Student: The target is a DUF2491 domain-containing protein, or possibly one domain of it: MFGKLFGRKDQPSGPALPIIRNVTIGRTVVLDPLAWRRLGAETKFALDRDTLEITAQGLIQLNDGAFVHRFYTEDEILFQVVSDDREGQKANDFTVFVPWASEYPADRTDHELWSQRLRSRTFQPEGLPAYTRLWFGDEAEQQDPVTLWEDVYYARDAQTPDRRLFQTVMLFHRDLLDGDGRELLLALTLEPEDSKDVSHETMIGLPLSVGEFRA

The starting design is a 92-residue minibinder: GPLSVTIFGKRRTVLLAERYSEDLDPSDATPLTFDPDDDSDENRRNLKLLRVLRRNIRAIADAEPDNPPKIRVDGTTYAVRLFGDKVVVAKV

Where do they meet?

Tutor: Every structure and binding outcome here comes from prediction, and none from measurement. The site centers on the target's strand from Val98 to Tyr104, flanked by the acidic Glu76, Glu126, Asp197 and Glu201. The binder lays a helix rich in basic residues across it, while its Arg72 and Asp74 form backbone hydrogen bonds with target Tyr104. Each variant changes the binder and is compared with the baseline, the best design so far.

Student: True or false: arginine 44 to histidine, with arginine 55 to asparagine, costs some binding.

Tutor: True, the predicted loss is large. Both sit on the helix. His44 trades a salt bridge to target Asp197 for a hydrogen bond. Asn55 still touches target Pro99 and Ser102 and hydrogen-bonds to Glu76, but the salt bridges to Glu76 and Glu201 disappear. The binder's Arg54 also loses Glu76. Removing positive charge from an acidic site probably hurts, though the substitutions can't be judged separately.

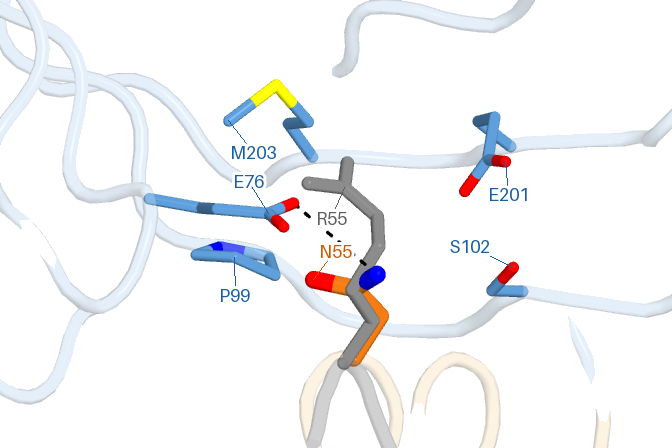
Arginine 55 to asparagine near target Glu76, Pro99, Ser102 and Glu201, with the old side chain gray, the new one orange and target residues blue. These views use one predicted model apiece and draw its polar contacts as dashes; the discussion ignores those that don't recur across predictions.

Student: Say whether arginine 44 to lysine, with lysine 48 to arginine, hurts or helps.

Tutor: It hurts badly in the prediction. Both original residues form salt bridges with target Asp197, and Lys48 also lies against target Tyr104. The variant has no reliable placement on the target. Since charge is preserved, side-chain shape or reach may matter at one or both positions.

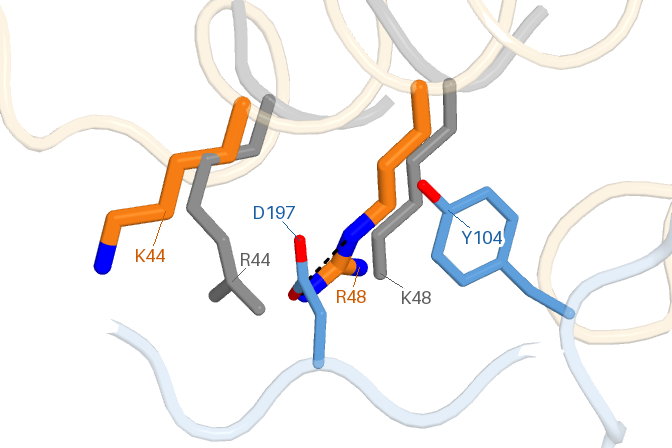
Arginine 44 to lysine and lysine 48 to arginine, with target Tyr104 and Asp197.

Student: Does asparagine 67 to aspartate compromise binding?

Tutor: No, it is predicted to roughly match the baseline. Neither side chain makes lasting contact with the target from this loop, which may be why the added charge is tolerated. The baseline stays.

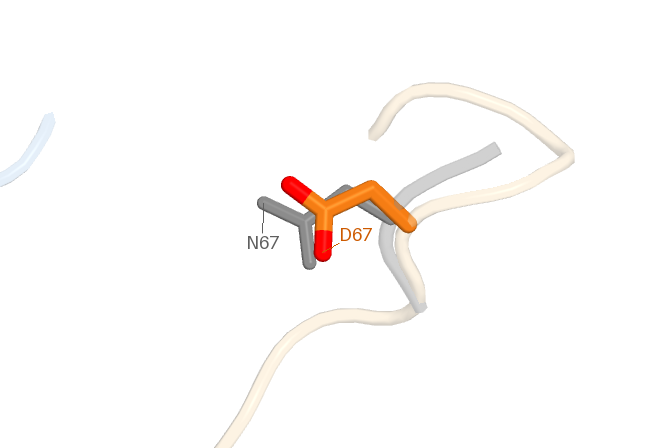
Asparagine 67 to aspartate, with no target residue close enough to draw.

Student: If arginine 55 to glutamine were made, would binding suffer?

Tutor: Yes, predicted binding suffers greatly, and the binding mode becomes uncertain. Arg55 rests against target Pro99 and Ser102 while bridging Glu76 and Glu201. Glutamine, like asparagine earlier, is shorter and neutral, suggesting that this spot needs arginine's reach and charge.

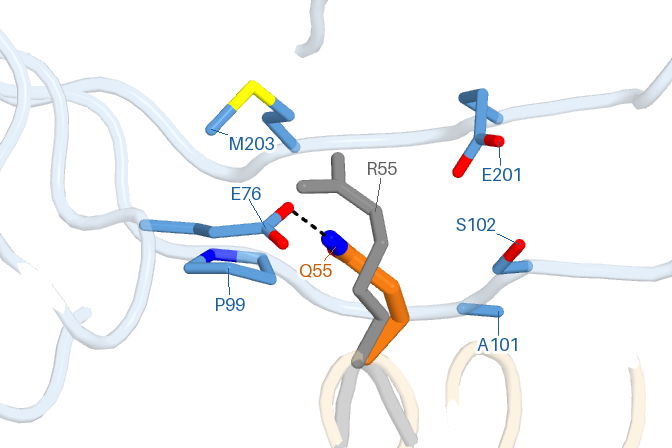
Arginine 55 to glutamine, with target Glu76, Pro99, Ser102 and Glu201.

Student: Does binding get worse or better with lysine 48 to serine?

Tutor: Much worse, by the prediction, with no dependable arrangement of the complex. Lysine lays its hydrocarbon stem against target Tyr104 and offers its charged tip to Asp197. Serine is probably too short for the first job and lacks the charge for the second.

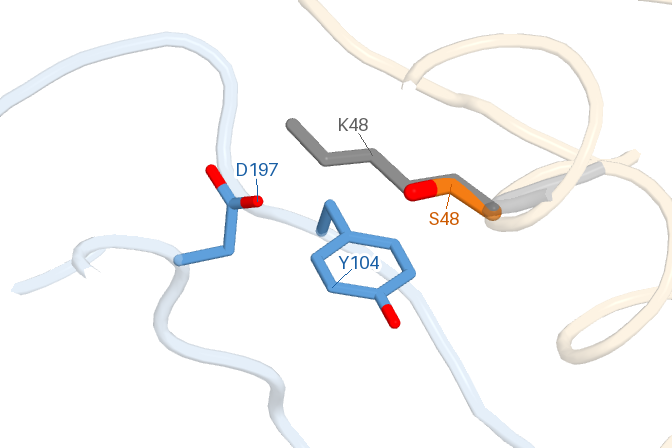
Lysine 48 to serine near target Tyr104 and Asp197, with the variant superimposed on the earlier design's pose.

Student: Does isoleucine 57 to glycine make the binder stick better?

Tutor: Yes, predicted binding improves, and this becomes the baseline. Neither residue at this helix position keeps contact with the target. Elsewhere, binder Thr6 gains contact with target Asp75, and binder Phe8 with Leu47 and Asp48, while binder Arg54 loses a hydrogen bond to the backbone of target Glu74. Removing bulk may let the binder settle differently, but that is an inference, and glycine usually destabilizes helices.

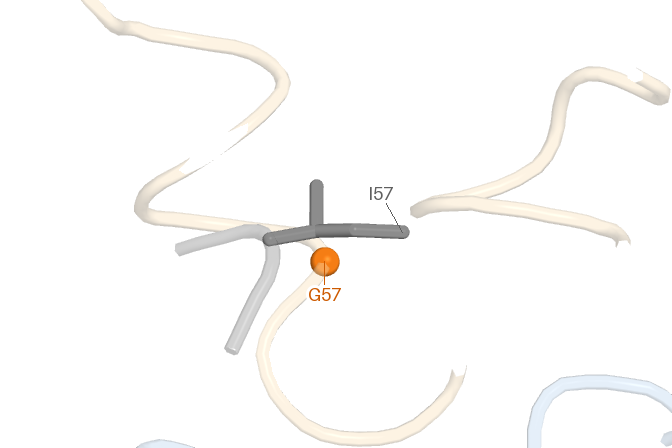
Isoleucine 57 to glycine, with no target residue near enough to show.

Student: True or false: alanine 59 to leucine costs some binding.

Tutor: False, predicted binding is about the same. Leucine reaches from the helix to target Trp100, which alanine did not steadily touch, and binder Arg51 gains a hydrogen bond to target Tyr104. However, binder Thr6 and Arg54 lose packing around target Asp75 and Glu76. These changes may cancel, and the baseline keeps alanine.

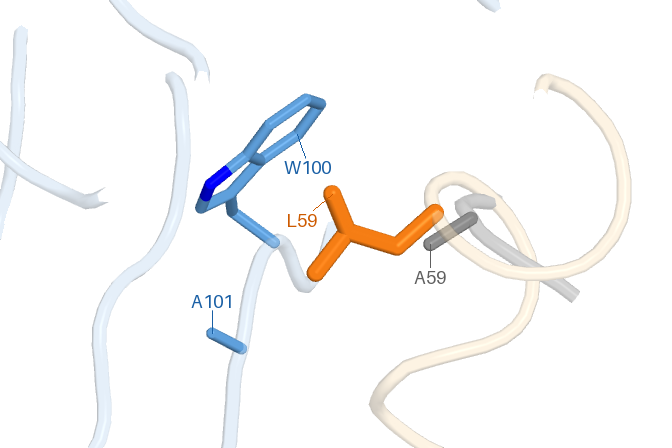
Alanine 59 to leucine, with target Trp100 and Ala101.

Student: Say whether lysine 48 to tyrosine hurts or helps.

Tutor: It is predicted to hurt severely, leaving no convincing docked structure. A ring might seem a good partner for target Tyr104, but it cannot replace the salt bridge to Asp197. As with serine, the likely problem is losing lysine's combination of a slender stem and a charge.

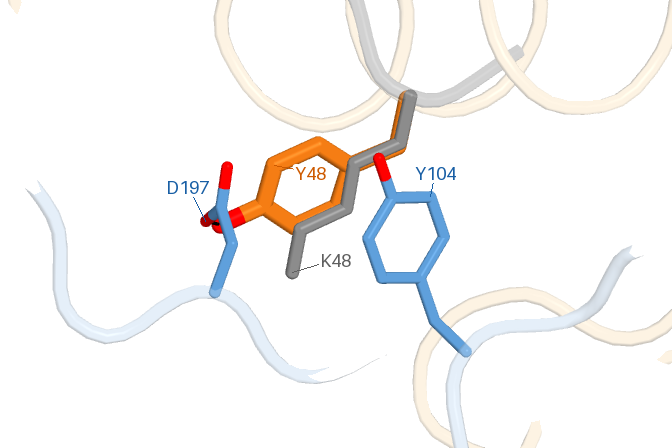
Lysine 48 to tyrosine, with target Tyr104 and Asp197.

Student: Does asparagine 56 to serine, with arginine 72 to tyrosine, compromise binding?

Tutor: No, it's a predicted improvement, and both carry forward. On the helix, Ser56 keeps the hydrogen bond to target Ser102's backbone but gives up contact with Ala101. On the strand, Tyr72 replaces salt bridges to target Glu103 and Glu126 with packing against both and a hydrogen bond to Glu126, retaining the backbone link to Tyr104. Binder Asp62 also gains a salt bridge to target Lys44 and contact with Trp100, while packing around target Asp75 and Glu76 recedes. Neither substitution can take sole credit, but those salt bridges from position 72 appear dispensable.

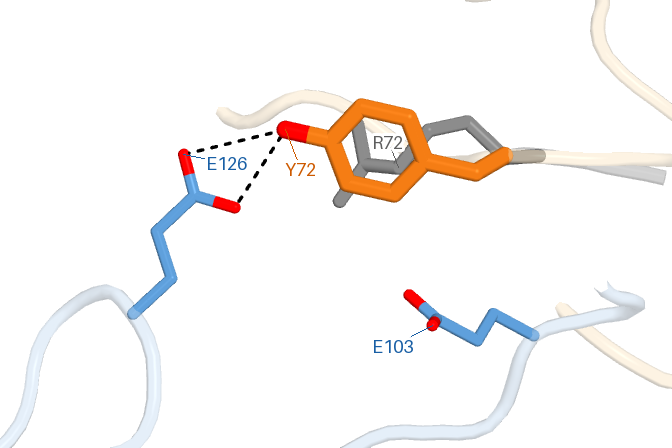
Arginine 72 to tyrosine, with target Glu103 and Glu126.

Student: If leucine 50 to valine, alanine 59 to leucine and aspartate 62 to serine were made together, would binding suffer?

Tutor: No, it is expected to improve, and all three enter the baseline. All lie on the helix, with position 50 making no steady target contact before or after. Ala59 already touches target Trp100 in this background, and Leu59 reaches Glu126 too. Ser62 stays against Trp100 but loses the salt bridge to target Lys44. Binder Arg58 gains hydrogen bonds to the backbones of target Ala46 and Pro99. A better fit around Trp100 is plausible, though Leu59 alone made little difference earlier.

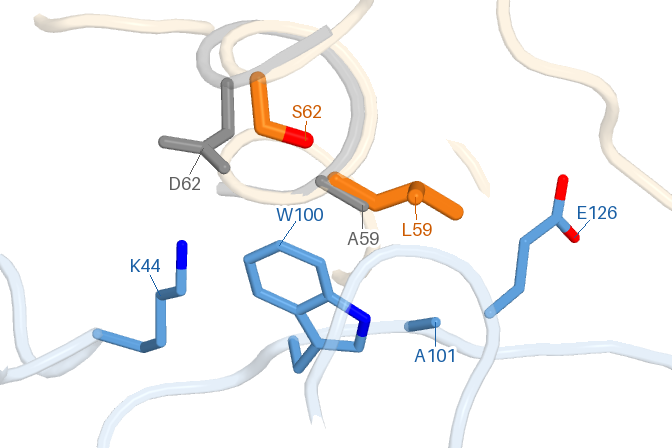
Alanine 59 to leucine and aspartate 62 to serine, with target Lys44, Trp100 and Glu126.

Student: Does binding get worse or better with lysine 48 to alanine plus leucine 59 to phenylalanine?

Tutor: Far worse, according to the prediction, and the binder's position is unresolved. Alanine can hardly replace lysine's contacts with target Tyr104 and Asp197, while phenylalanine adds bulk where leucine meets Trp100 and Glu126. The earlier results make losing Lys48 the leading suspect, without clearing Phe59.

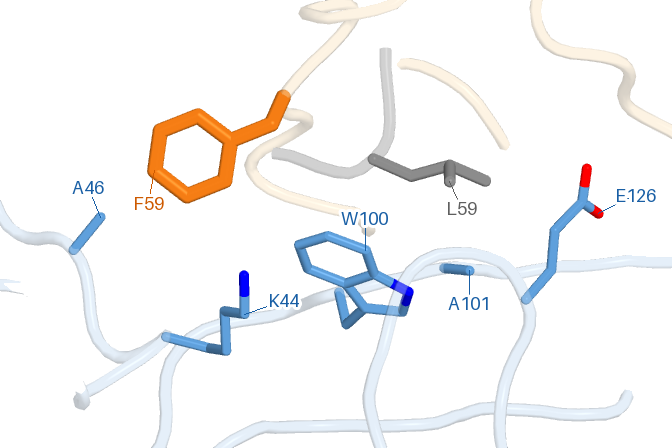
Leucine 59 to phenylalanine near target Trp100 and Glu126, with the variant superimposed on the earlier design's pose.

Student: Does arginine 58 to leucine, with leucine 59 to tryptophan, make it stick better?

Tutor: No, modelled binding is much worse. Arg58 lies along target Val98, Pro99 and Trp100 and hydrogen-bonds to the backbones of Ala46 and Pro99. Leu58 touches Ala46 and Trp100, but its side chain cannot donate hydrogen bonds. Trp59 keeps leucine's partners, and binder Arg51 loses its bond to target Tyr104. The lost polar contacts may be responsible, though the larger ring could contribute.

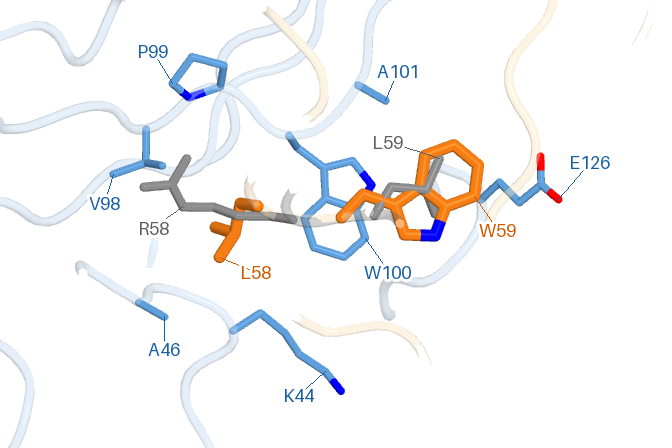
Arginine 58 to leucine and leucine 59 to tryptophan, with target Ala46, Pro99, Trp100 and Glu126.

Student: True or false: arginine 58 to lysine, with leucine 59 to phenylalanine, costs some binding.

Tutor: True, a large loss is predicted. Lys58 keeps the charge and touches target Ala46 and Trp100, yet makes neither backbone hydrogen bond. Phe59 still meets target Trp100 and Glu126, but binder Tyr72 loses its hydrogen bond to Glu126. Arginine's broad guanidinium group may matter beyond its charge, although Phe59 confounds the comparison.

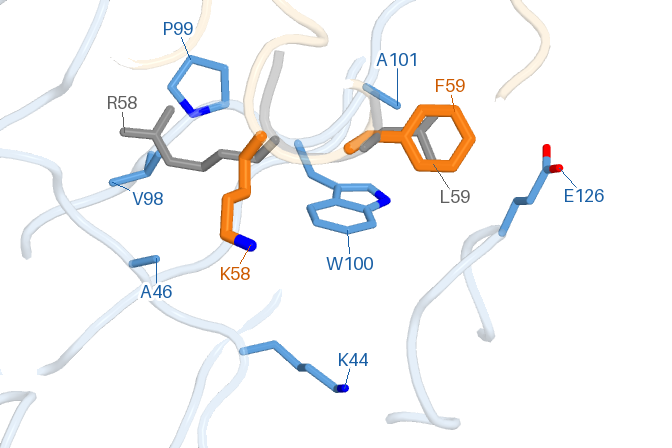
Arginine 58 to lysine and leucine 59 to phenylalanine, with target Ala46, Pro99, Trp100 and Glu126.

Student: Say whether arginine 44 to tyrosine, arginine 58 to glutamine and leucine 59 to phenylalanine together hurt or help.

Tutor: They hurt predicted binding, though less severely. Arg44 only grazes target Asp197 in this baseline, and Tyr44 has no stable contact. Gln58 retains the hydrogen bond to target Ala46 and packs against Val98 and Trp100, but loses Pro99. Phe59 keeps leucine's partners, and binder Tyr72 again loses its bond to target Glu126. Preserving part of arginine's hydrogen bonding may soften the loss.

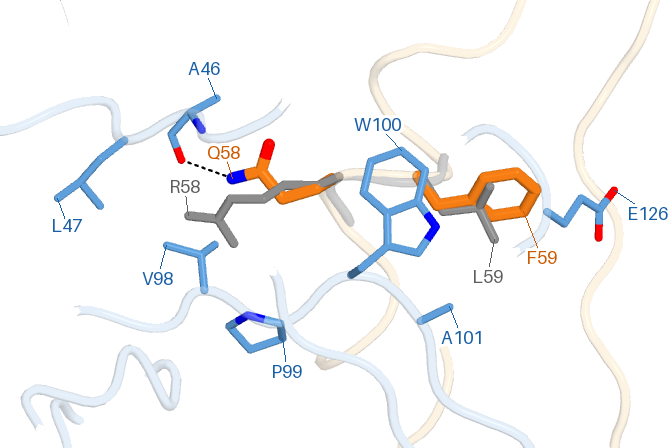
Arginine 58 to glutamine and leucine 59 to phenylalanine, with target Ala46, Val98, Trp100 and Glu126.

Student: Does arginine 58 to glutamate, with aspartate 74 to glutamate, compromise binding?

Tutor: Yes, heavily, in the prediction. Glu58 touches target Ala46, Val98 and Trp100 but loses both backbone hydrogen bonds. In the binder's loop, Glu74 keeps its backbone link to target Tyr104 but brings negative charge close to Asp197. Binder Arg51 also loses its bonds to target Ser102 and Glu201. Repulsion and lost hydrogen bonds may both contribute.

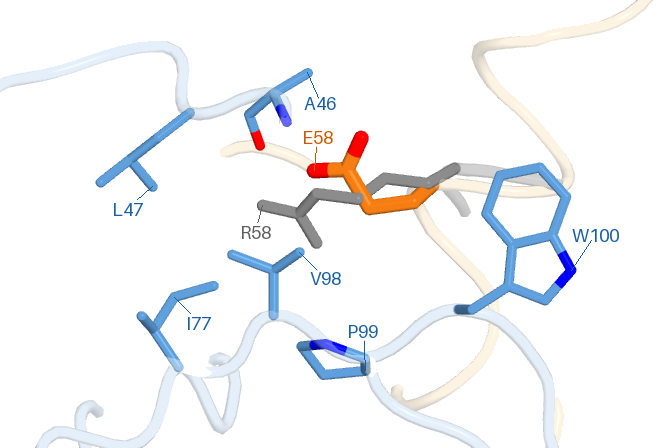
Arginine 58 to glutamate, with target Ala46, Val98, Pro99 and Trp100.

Student: Which design comes out best overall?

Tutor: The one carrying Val50, Ser56, Gly57, Leu59, Ser62 and Tyr72. It is predicted to bind far better than the start, with a confidently modelled interface.

Its sequence is: GPLSVTIFGKRRTVLLAERYSEDLDPSDATPLTFDPDDDSDENRRNLKLVRVLRRSGRLIASAEPDNPPKIYVDGTTYAVRLFGDKVVVAKV

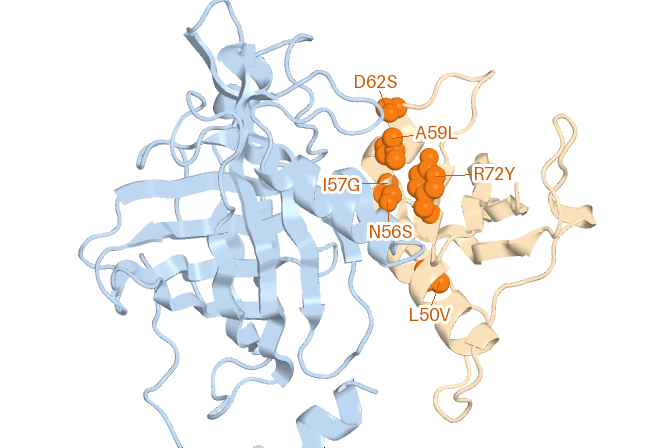
The final complex, with the target pale blue, the binder pale orange and side chains that differ from the start as orange spheres.

Student: What does this target want from a binder?

Tutor: The predictions favor long, basic side chains along the helix. The clearest cases are Lys48, against target Tyr104 and Asp197, and Arg55, between target Glu76 and Glu201, supported by binder Arg51 and Arg54. They also favor Arg58 for bonding to the target's backbone, though it was only replaced alongside other substitutions.

The preferred design sets Leu59 and Ser62 against target Trp100, bonds Ser56 to target Ser102, and has glycine at 57. Its Val52 and Val73 pack against target Tyr104, whose backbone pairs with binder Tyr72 and Asp74.

The predictions argue against shortening or neutralizing positions 48 and 55, or assuming that lysine and arginine are interchangeable. More tentatively, they disfavor aromatic rings at 59 and added negative charge near target Asp197.